# Editing a nanobody against a Thiohalobacter histidine kinase

A glutamine, with an amide that can both give and accept hydrogen bonds, sits among methionines and leucines on a helical surface of the target, a signal transduction histidine kinase from Thiohalobacter. The sequence used here may be only one domain of that protein.

Target sequence: MNRPSTNTAVTAEHPHRDVLEAALMYLMTRYTQKPCPGLARGIMHHLQMLLAHPDLADSPVDRSAYESLLNDWGLIAFEHNCPVHAAGAAGQSMH

The binder is a nanobody of 113 residues, with three variable loops, CDR1 to CDR3, on a conserved framework.

Starting sequence: QVQLQESGGGLVQPGGSLRLSCAASGTDFSRSFLGWYRQAPGKERELVASILSDGRAVYAESVEGRFTISRDNVKNTLYLQMNSLKPEDTAMYYCRDFRTNSWGQGTQVTVSS

Predicted starting complex, target first:
């Protein structure tokens, strides 16, 4: 039985690691097609969930890789959040 | 430069509560992705809770329902409300700002009778 270290029952309460990793790769691919702040924040959220995932408790190399990615995507998302989106300026943020 | 200062740790009985604070200077938290980590003796450091600049929070499964991360961008401060504390929550707790890759020096939480 291959189970997460903190969840001994099969449940659908939170996504499996494989689902999170697949979604992450999909969102990153979408970002290369059309960079936008919403995609960057979605990528960060999935990395956030992966870093909190019990399956990574025994995987320090994977945790380190995901932490590095989160740092990089945090910087990318910060650049999008520089004053463009903060005030909802008339019409310019609709593209 | 960026400085992060944790406070609010201490000794508490099982079932008790503590509120940790992390005050920042030299940076603007309102644009930051922030987190609380902990490290128990002999264990690797682990992410406990994190919060995006828009307020969306994620928790480690071991603390979900008991801990609440929050932020006050006016005071430039990150919080961790810890309820229903257990001996396994005993650790040094660290604040991290992912945007600047900055860490605090930590505050000790000890849960013991």
């Amino acid at each position: 039985m291959n189970r997460p270290s903190t969840n001994t029952a099969v449940t659908a309460e939170h996504p499996h690691r494989d689902v999170l990793e697949a979604a992450l790769m999909y969102l990153m691919t979408r970002y290369t097609q059309k960079p936008c702040p919403g995609l960057a924040r979605g990528i960060m959220h999935h990395l956030q969930m992966l870093l909190a995932h019990p399956d990574l408790a025994d995987s320090p190399v994977d945790r380190s890789a995901y932490e590095s990615l989160l740092n990089d995507w945090g910087l990318i998302a910060f650049e999008h959040n520089c004053p463009v989106h903060a005030a909802g300026a008339a019409g310019q943020s609709m593209h | 430069q960026v400085q992060l200062q944790e406070s609010g740790g201490g000794l508490v009985q099982p079932g008790g509560s503590l509120r940790l604070s992390c005050a920042a200077s030299g940076t603007d938290f309102s644009r930051s992705f922030l987190g609380w980590y902990r490290q128990a003796p002999g264990k690797e450091r682990e992410l406990v809770a994190s919060i995006l600049s828009d307020g969306r929070a994620v928790y480690a499964e071991s603390v979900e329902g008991r801990f609440t991360i929050s932020r006050d961008n006016v005071k430039n401060t990150l919080y961790l409300q810890m309820n229903s504390l257990k001996p396994e929550d005993t650790a040094m707790y660290y604040c991290r700002d992912f945007r600047t890759n900055s860490w605090g020096q930590g505050t000790q939480v000890t849960v013991s009778s």

Residues are numbered sequentially along each chain, not by an antibody convention. All structures and binding changes below are predictions of a computational model, not laboratory observations. Each step edits the binder and compares the result with the parent sequence, meaning the best design up to that point. At the outset, the model cannot place the nanobody on the target with confidence.

## The CDR2 and CDR3 loops

Step 1 is S50D, at the beginning of CDR2. Judged against the parent sequence, it confers diminished predicted binding. A small neutral side chain becomes a negatively charged one, but neither version has a reliable docking position, so no contact can explain the result.

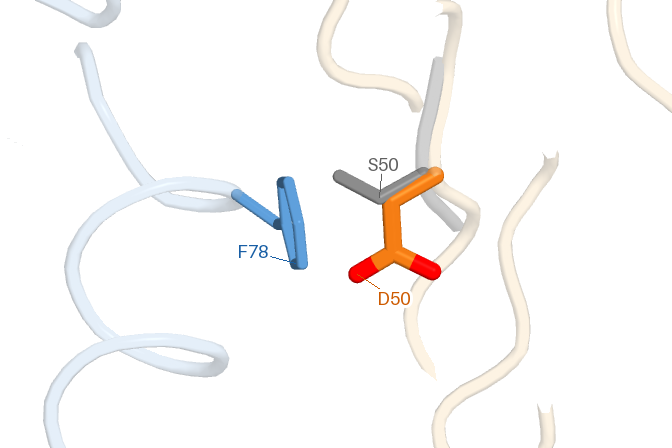
Overlay for S50D near target F78, with the old side chain in gray, the new one in orange and target residues in blue. These views use one predicted model apiece and draw its polar contacts as dashes; the description keeps to bonds found in a majority of the models.

Step 2 tries S50A at the same position, and the model counts it a loss for binding. Alanine keeps the small size of serine and drops its hydroxyl. The hydroxyl may therefore be useful, although the complex is still too uncertain to show a partner for it.

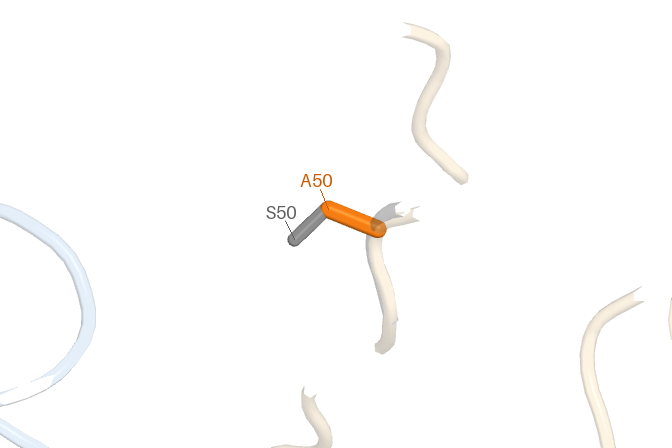
Overlay for S50A, with no target residue close enough to be drawn.

Step 3 is F98L, in CDR3. Relative to the parent sequence, it makes the predicted interaction weaker. Leucine is hydrophobic like phenylalanine but lacks the flat ring. With neither version settled on the target, the cause remains open.

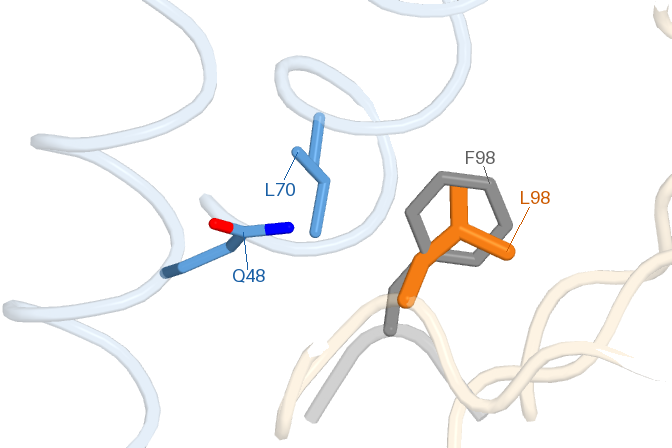
Overlay for F98L, with target Q48 and L70.

Step 4 combines L52N and V58Y in CDR2, and modelled binding suffers. One edit makes a hydrophobic position polar, and the other replaces a compact side chain with a large ring. No dependable complex emerges, and the two effects cannot be separated.

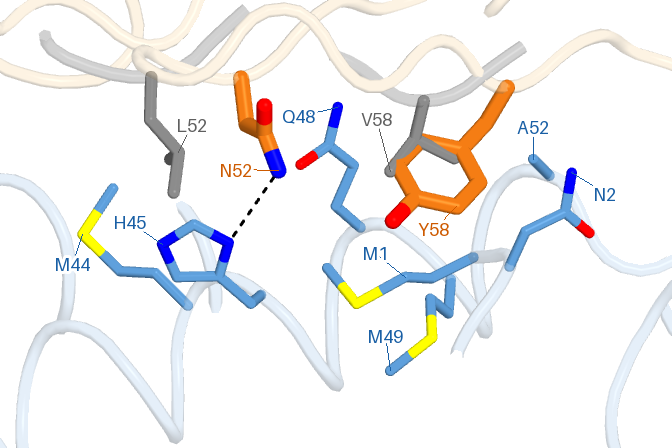
L52N and V58Y, with target residues including M44, H45, Q48 and M49.

Step 5 pairs R56L in CDR2 with F98W in CDR3, and the variant shows a predicted affinity gain. The nanobody now takes up a defined position. Its L56 rests against target R41 and H45 and forms a backbone hydrogen bond to target Q48, while its W98 lies against target E67.

Removing an arginine beside target R41 plausibly relieves charge repulsion, and tryptophan offers a broader packing surface than phenylalanine. Either edit or both could be responsible. Both enter the parent sequence.

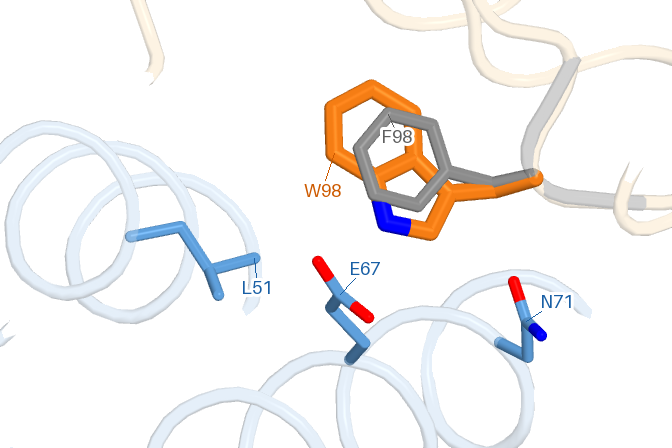
Overlay for F98W, with target L51, E67 and N71.

Step 6 is R96D, in CDR3, and it appears to leave predicted affinity far lower. In the parent sequence, R96 forms a salt bridge with target E67. Aspartate would put a negative charge opposite that glutamate, which probably explains why the defined binding position is lost. R96 stays.

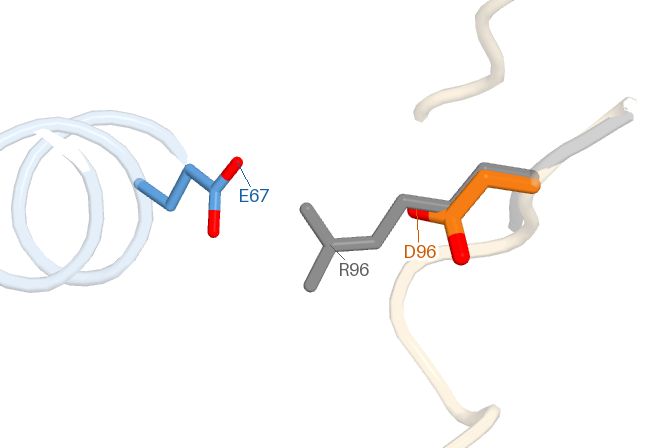
Overlay for R96D, with target E67.

## The CDR2 face opposite target Q48

Step 7, L52T, confers diminished binding in the model. Binder L52 lies against target M44 and Q48, whereas the threonine variant cannot be placed reliably. Threonine is shorter and more polar, and likely fails to cover the surface that leucine reaches.

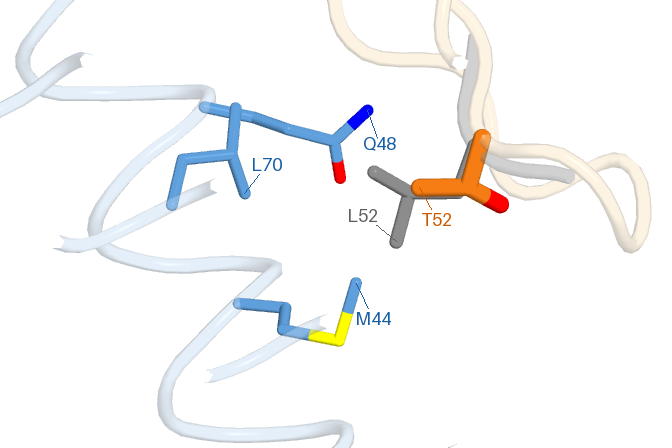
Overlay for L52T, with target M44, Q48 and L70.

Step 8, V58T, is essentially a non-event for predicted binding. Binder V58 touches target Q48 and M49. Threonine, which has nearly the same shape, keeps those contacts and adds a hydrogen bond to target H45. Elsewhere, binder E44 gains a salt bridge with target R63.

New polar contacts need not bring a net benefit, perhaps because the groups involved must give up water to form them. The parent sequence keeps valine.

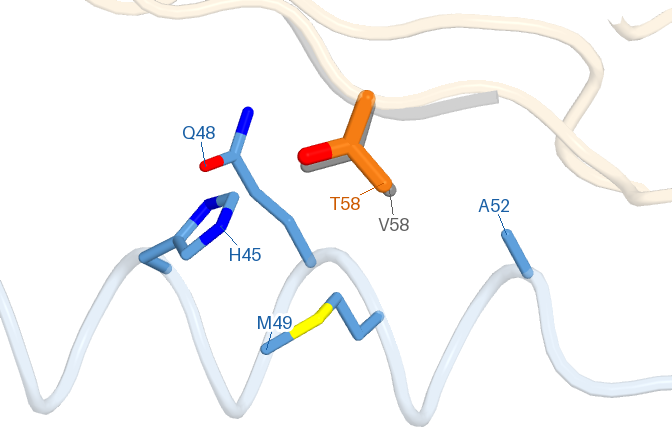
V58T, with target H45, Q48, M49 and A52.

Step 9, S50L, makes the computed interaction much weaker. Binder S50 hydrogen-bonds to target Q48 through both its backbone and its side chain, and with leucine the model no longer finds a convincing complex. Leucine has no hydroxyl and may also crowd the glutamine. A need for that small hydroxyl would fit the earlier results with aspartate and alanine too.

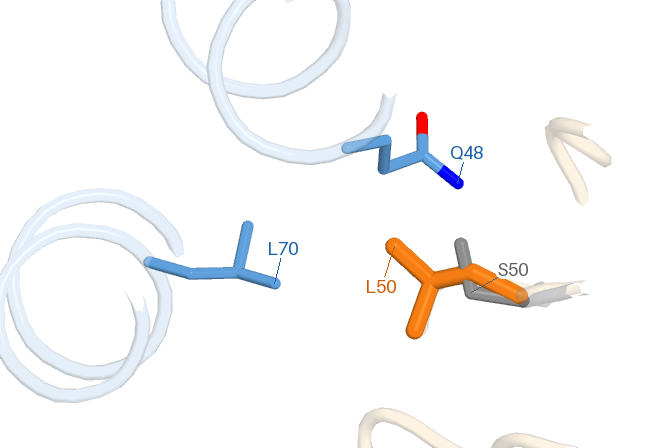
Overlay for S50L, with target Q48 and L70.

With V58L in step 10, predicted binding suffers. The contacts of valine with target Q48 and M49 give way to an uncertain arrangement. Since the edit preserves hydrophobic character, the extra length of leucine is the likelier problem.

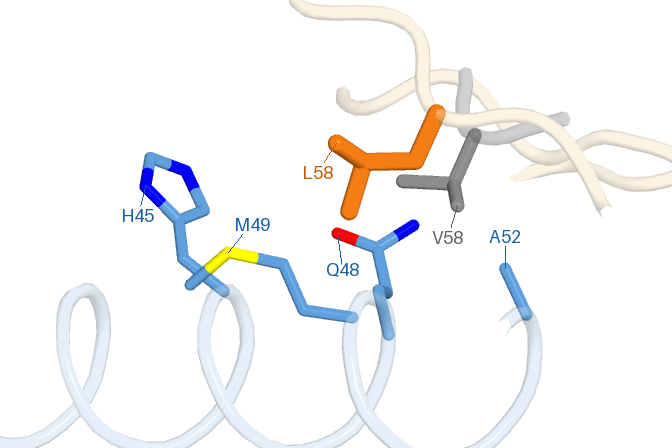
V58L, with target H45, Q48, M49 and A52.

Step 11 tests V58S, which yields a predicted affinity gain. Serine still touches target Q48 but no longer reaches M49, so added contact at this position is not the explanation. A smaller residue may let CDR2 sit more comfortably against the helix, consistent with the neutral threonine and the unfavorable leucine. S58 joins the parent sequence.

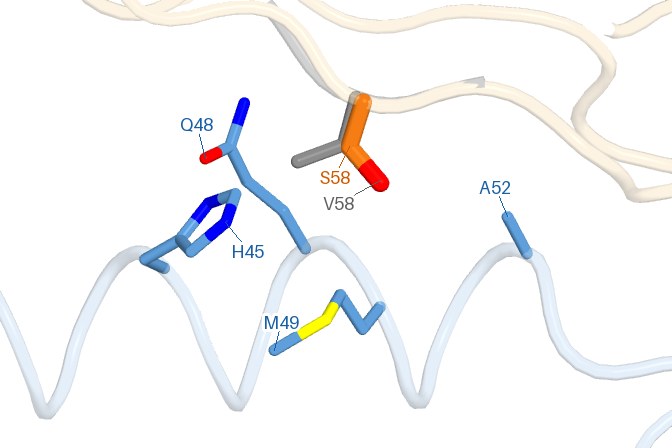
V58S, with target H45, Q48, M49 and A52.

## CDR1 and the tip of CDR2

Step 12 is F33H, in CDR1, and it seems to leave modelled affinity lower. Binder F33 contacts target M44, L70 and G74. Histidine keeps M44 and G74 but loses L70, suggesting that its smaller, polar ring fits this mostly nonpolar patch less well.

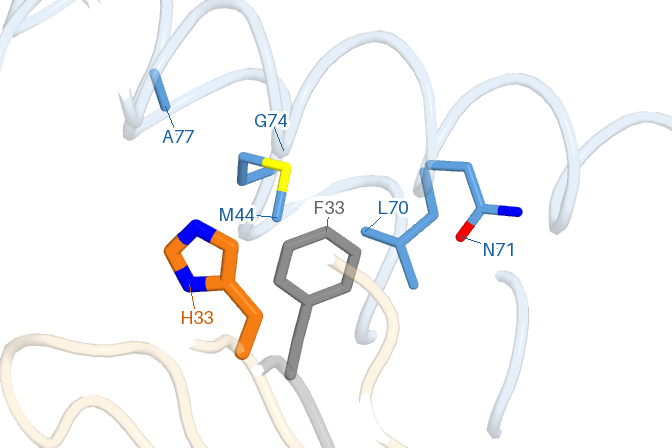
F33H, with target M44, L70, N71, G74 and A77.

Step 13 is R31N, also in CDR1. Against the parent sequence, it confers diminished predicted binding. Both arginine and asparagine touch target F78, so the contacts do not explain the difference. Arginine's length, or its positive charge near target E79, may matter.

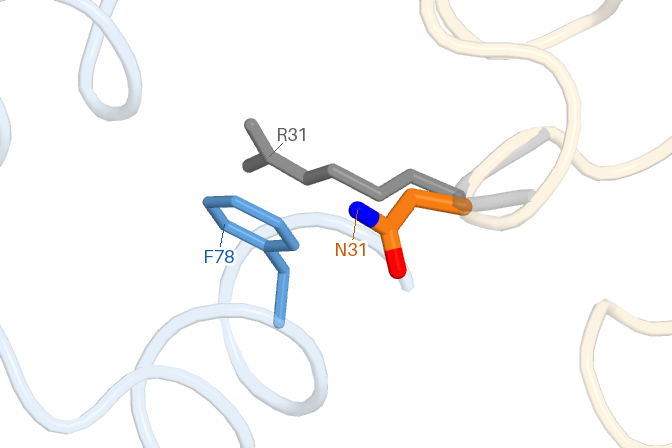
Overlay for R31N, with target F78.

Step 14 is D54A, in CDR2, and the model rates it a large loss for binding. Binder D54 forms a salt bridge with target R41. Alanine removes the charge, and the nanobody no longer docks reliably. As with binder R96, a charge pair appears to help hold the complex in register.

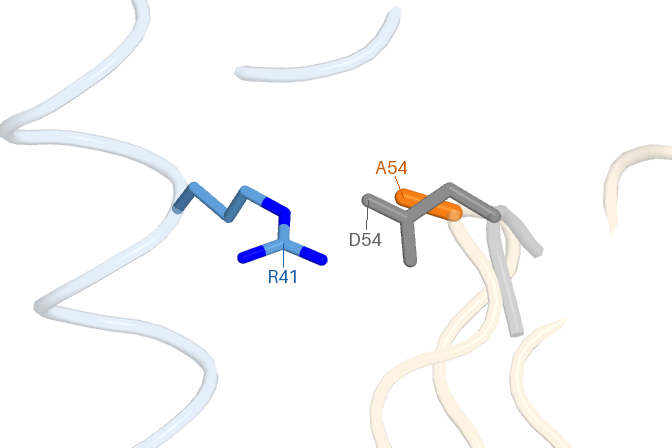
Overlay for D54A, with target R41.

Step 15 combines F33Q in CDR1 with S53P in CDR2. Together they make the predicted interaction stronger. Binder Q33 keeps the contacts of phenylalanine with target M44 and L70 but gives up G74. Binder S53 has no consistent partner, whereas P53 settles against target F78.

Proline rings often pack well on aromatic side chains, and proline may also stiffen the loop. Flexible glutamine reaches L70, which histidine does not. Neither edit is tested alone, so the credit belongs to the pair, and both are carried forward.

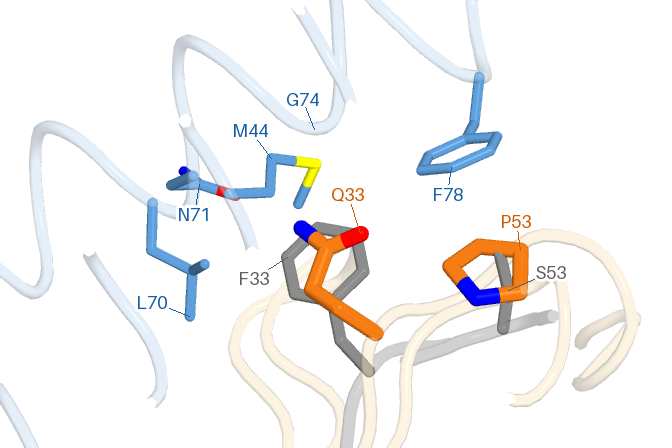
F33Q and S53P, with target M44, L70, N71, G74 and F78.

## Side chains along CDR2 and in CDR3

Step 16 joins S50A in CDR2 with R99P in CDR3, and computed binding suffers badly. In the parent sequence, S50 hydrogen-bonds to target Q48 and R99 touches target E79. The variant has no trustworthy position on the target.

Alanine removes the hydroxyl, while proline removes a positive charge and constrains the CDR3 backbone. S50A is unfavorable alone in step 2, but in a different background, so the share of each edit here is unknown.

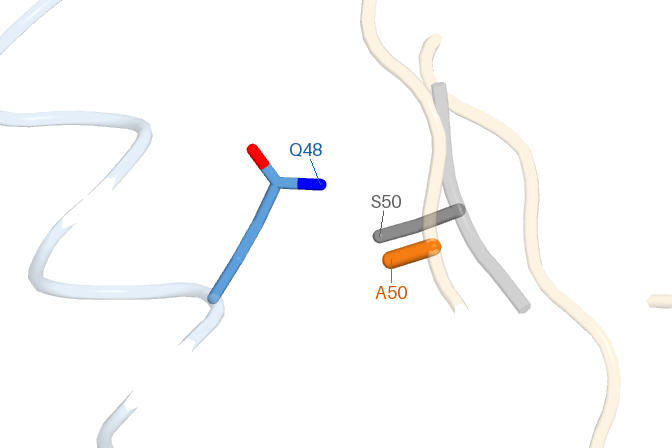
S50A, with target Q48.

Step 17 tests L52W, which gives a large predicted affinity loss. Leucine fits against target M44 and Q48, but with tryptophan the model cannot settle the complex. The bulky double ring probably exceeds the available space.

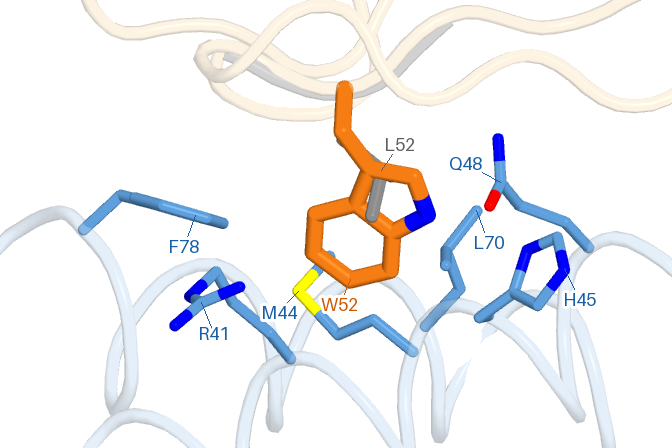
Overlay for L52W, with target R41, M44, H45, Q48, L70 and F78.

Step 18, L52Y, appears to leave predicted affinity far lower. Again the packing against target M44 and Q48 is lost along with the defined binding position. Taken with threonine, tryptophan and the paired asparagine edit, the result suggests a close match to the size and nonpolar character of leucine.

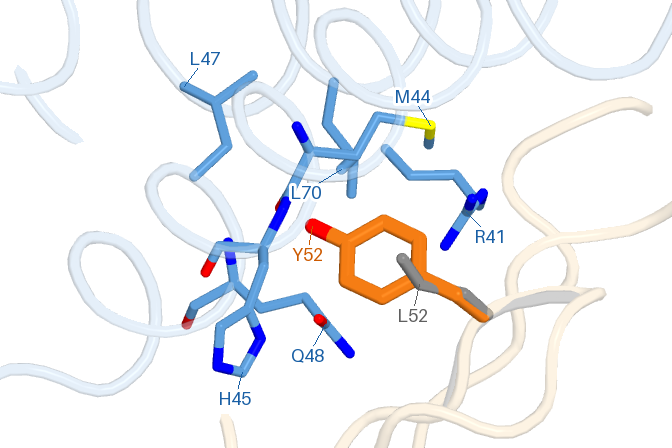
Overlay for L52Y, with target R41, M44, H45, L47, Q48 and L70.

Step 19 is S58A. Judged against the parent sequence, it confers improved predicted binding. Alanine touches target Q48 just as serine does, so the hydroxyl seems dispensable here. Elsewhere, binder Q33 gains a hydrogen bond to the backbone of target L70, and binder L56 picks up contact with target R41. The smaller side chain may allow the whole face to seat better, and the edit is kept.

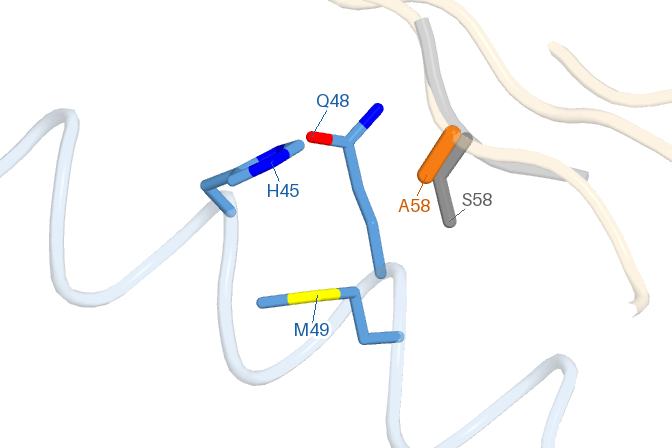
S58A, with target H45, Q48 and M49.

## The assembled interface

The best design overall is the product of step 19, carrying F33Q, S53P, R56L, V58A and F98W. Its predicted binding is far better than that of the starting sequence, although the modelled interface is only moderately confident.

Final sequence: QVQLQESGGGLVQPGGSLRLSCAASGTDFSRSQLGWYRQAPGKERELVASILPDGLAAYAESVEGRFTISRDNVKNTLYLQMNSLKPEDTAMYYCRDWRTNSWGQGTQVTVSS

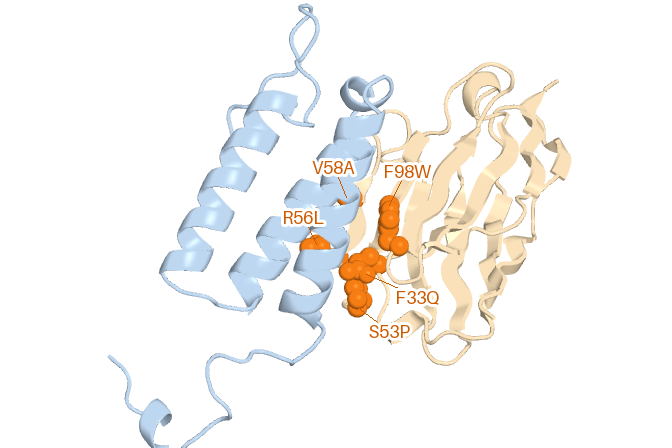
The whole final complex, with the target in pale blue, the binder in pale orange and the side chains that differ from the start as orange spheres.

## What the target asks of a binder

The predictions favor a closely fitted CDR2 around target Q48. Binder position 50 suits serine, which hydrogen-bonds to the glutamine. Position 52 suits leucine, which lies against target M44, Q48 and F78 in the final model. Position 58 does best with a very small side chain, alanine being the best tried.

The predictions also favor complementary charges around this center: binder D54 opposite target R41, and binder R96 opposite target E67. Binder R31 is worth retaining, and in the final model it forms a salt bridge with target E79.

Further packing comes from binder L56 against target R41 and H45, P53 against F78, Q33 against M44 and L70, and W98 against E67 and L70. These residues enter in pairs, so their individual value is uncertain. The untested framework also takes part, with binder Y37 hydrogen-bonding to target E67, binder L47 touching target L51 and A52, and binder E61 and E64 meeting target H14.

The changes the predictions disfavor are replacing serine at 50, putting aromatic or small polar residues at 52, adding bulk at 58, placing histidine at 33, and removing or reversing the charges that face target R41 and E67.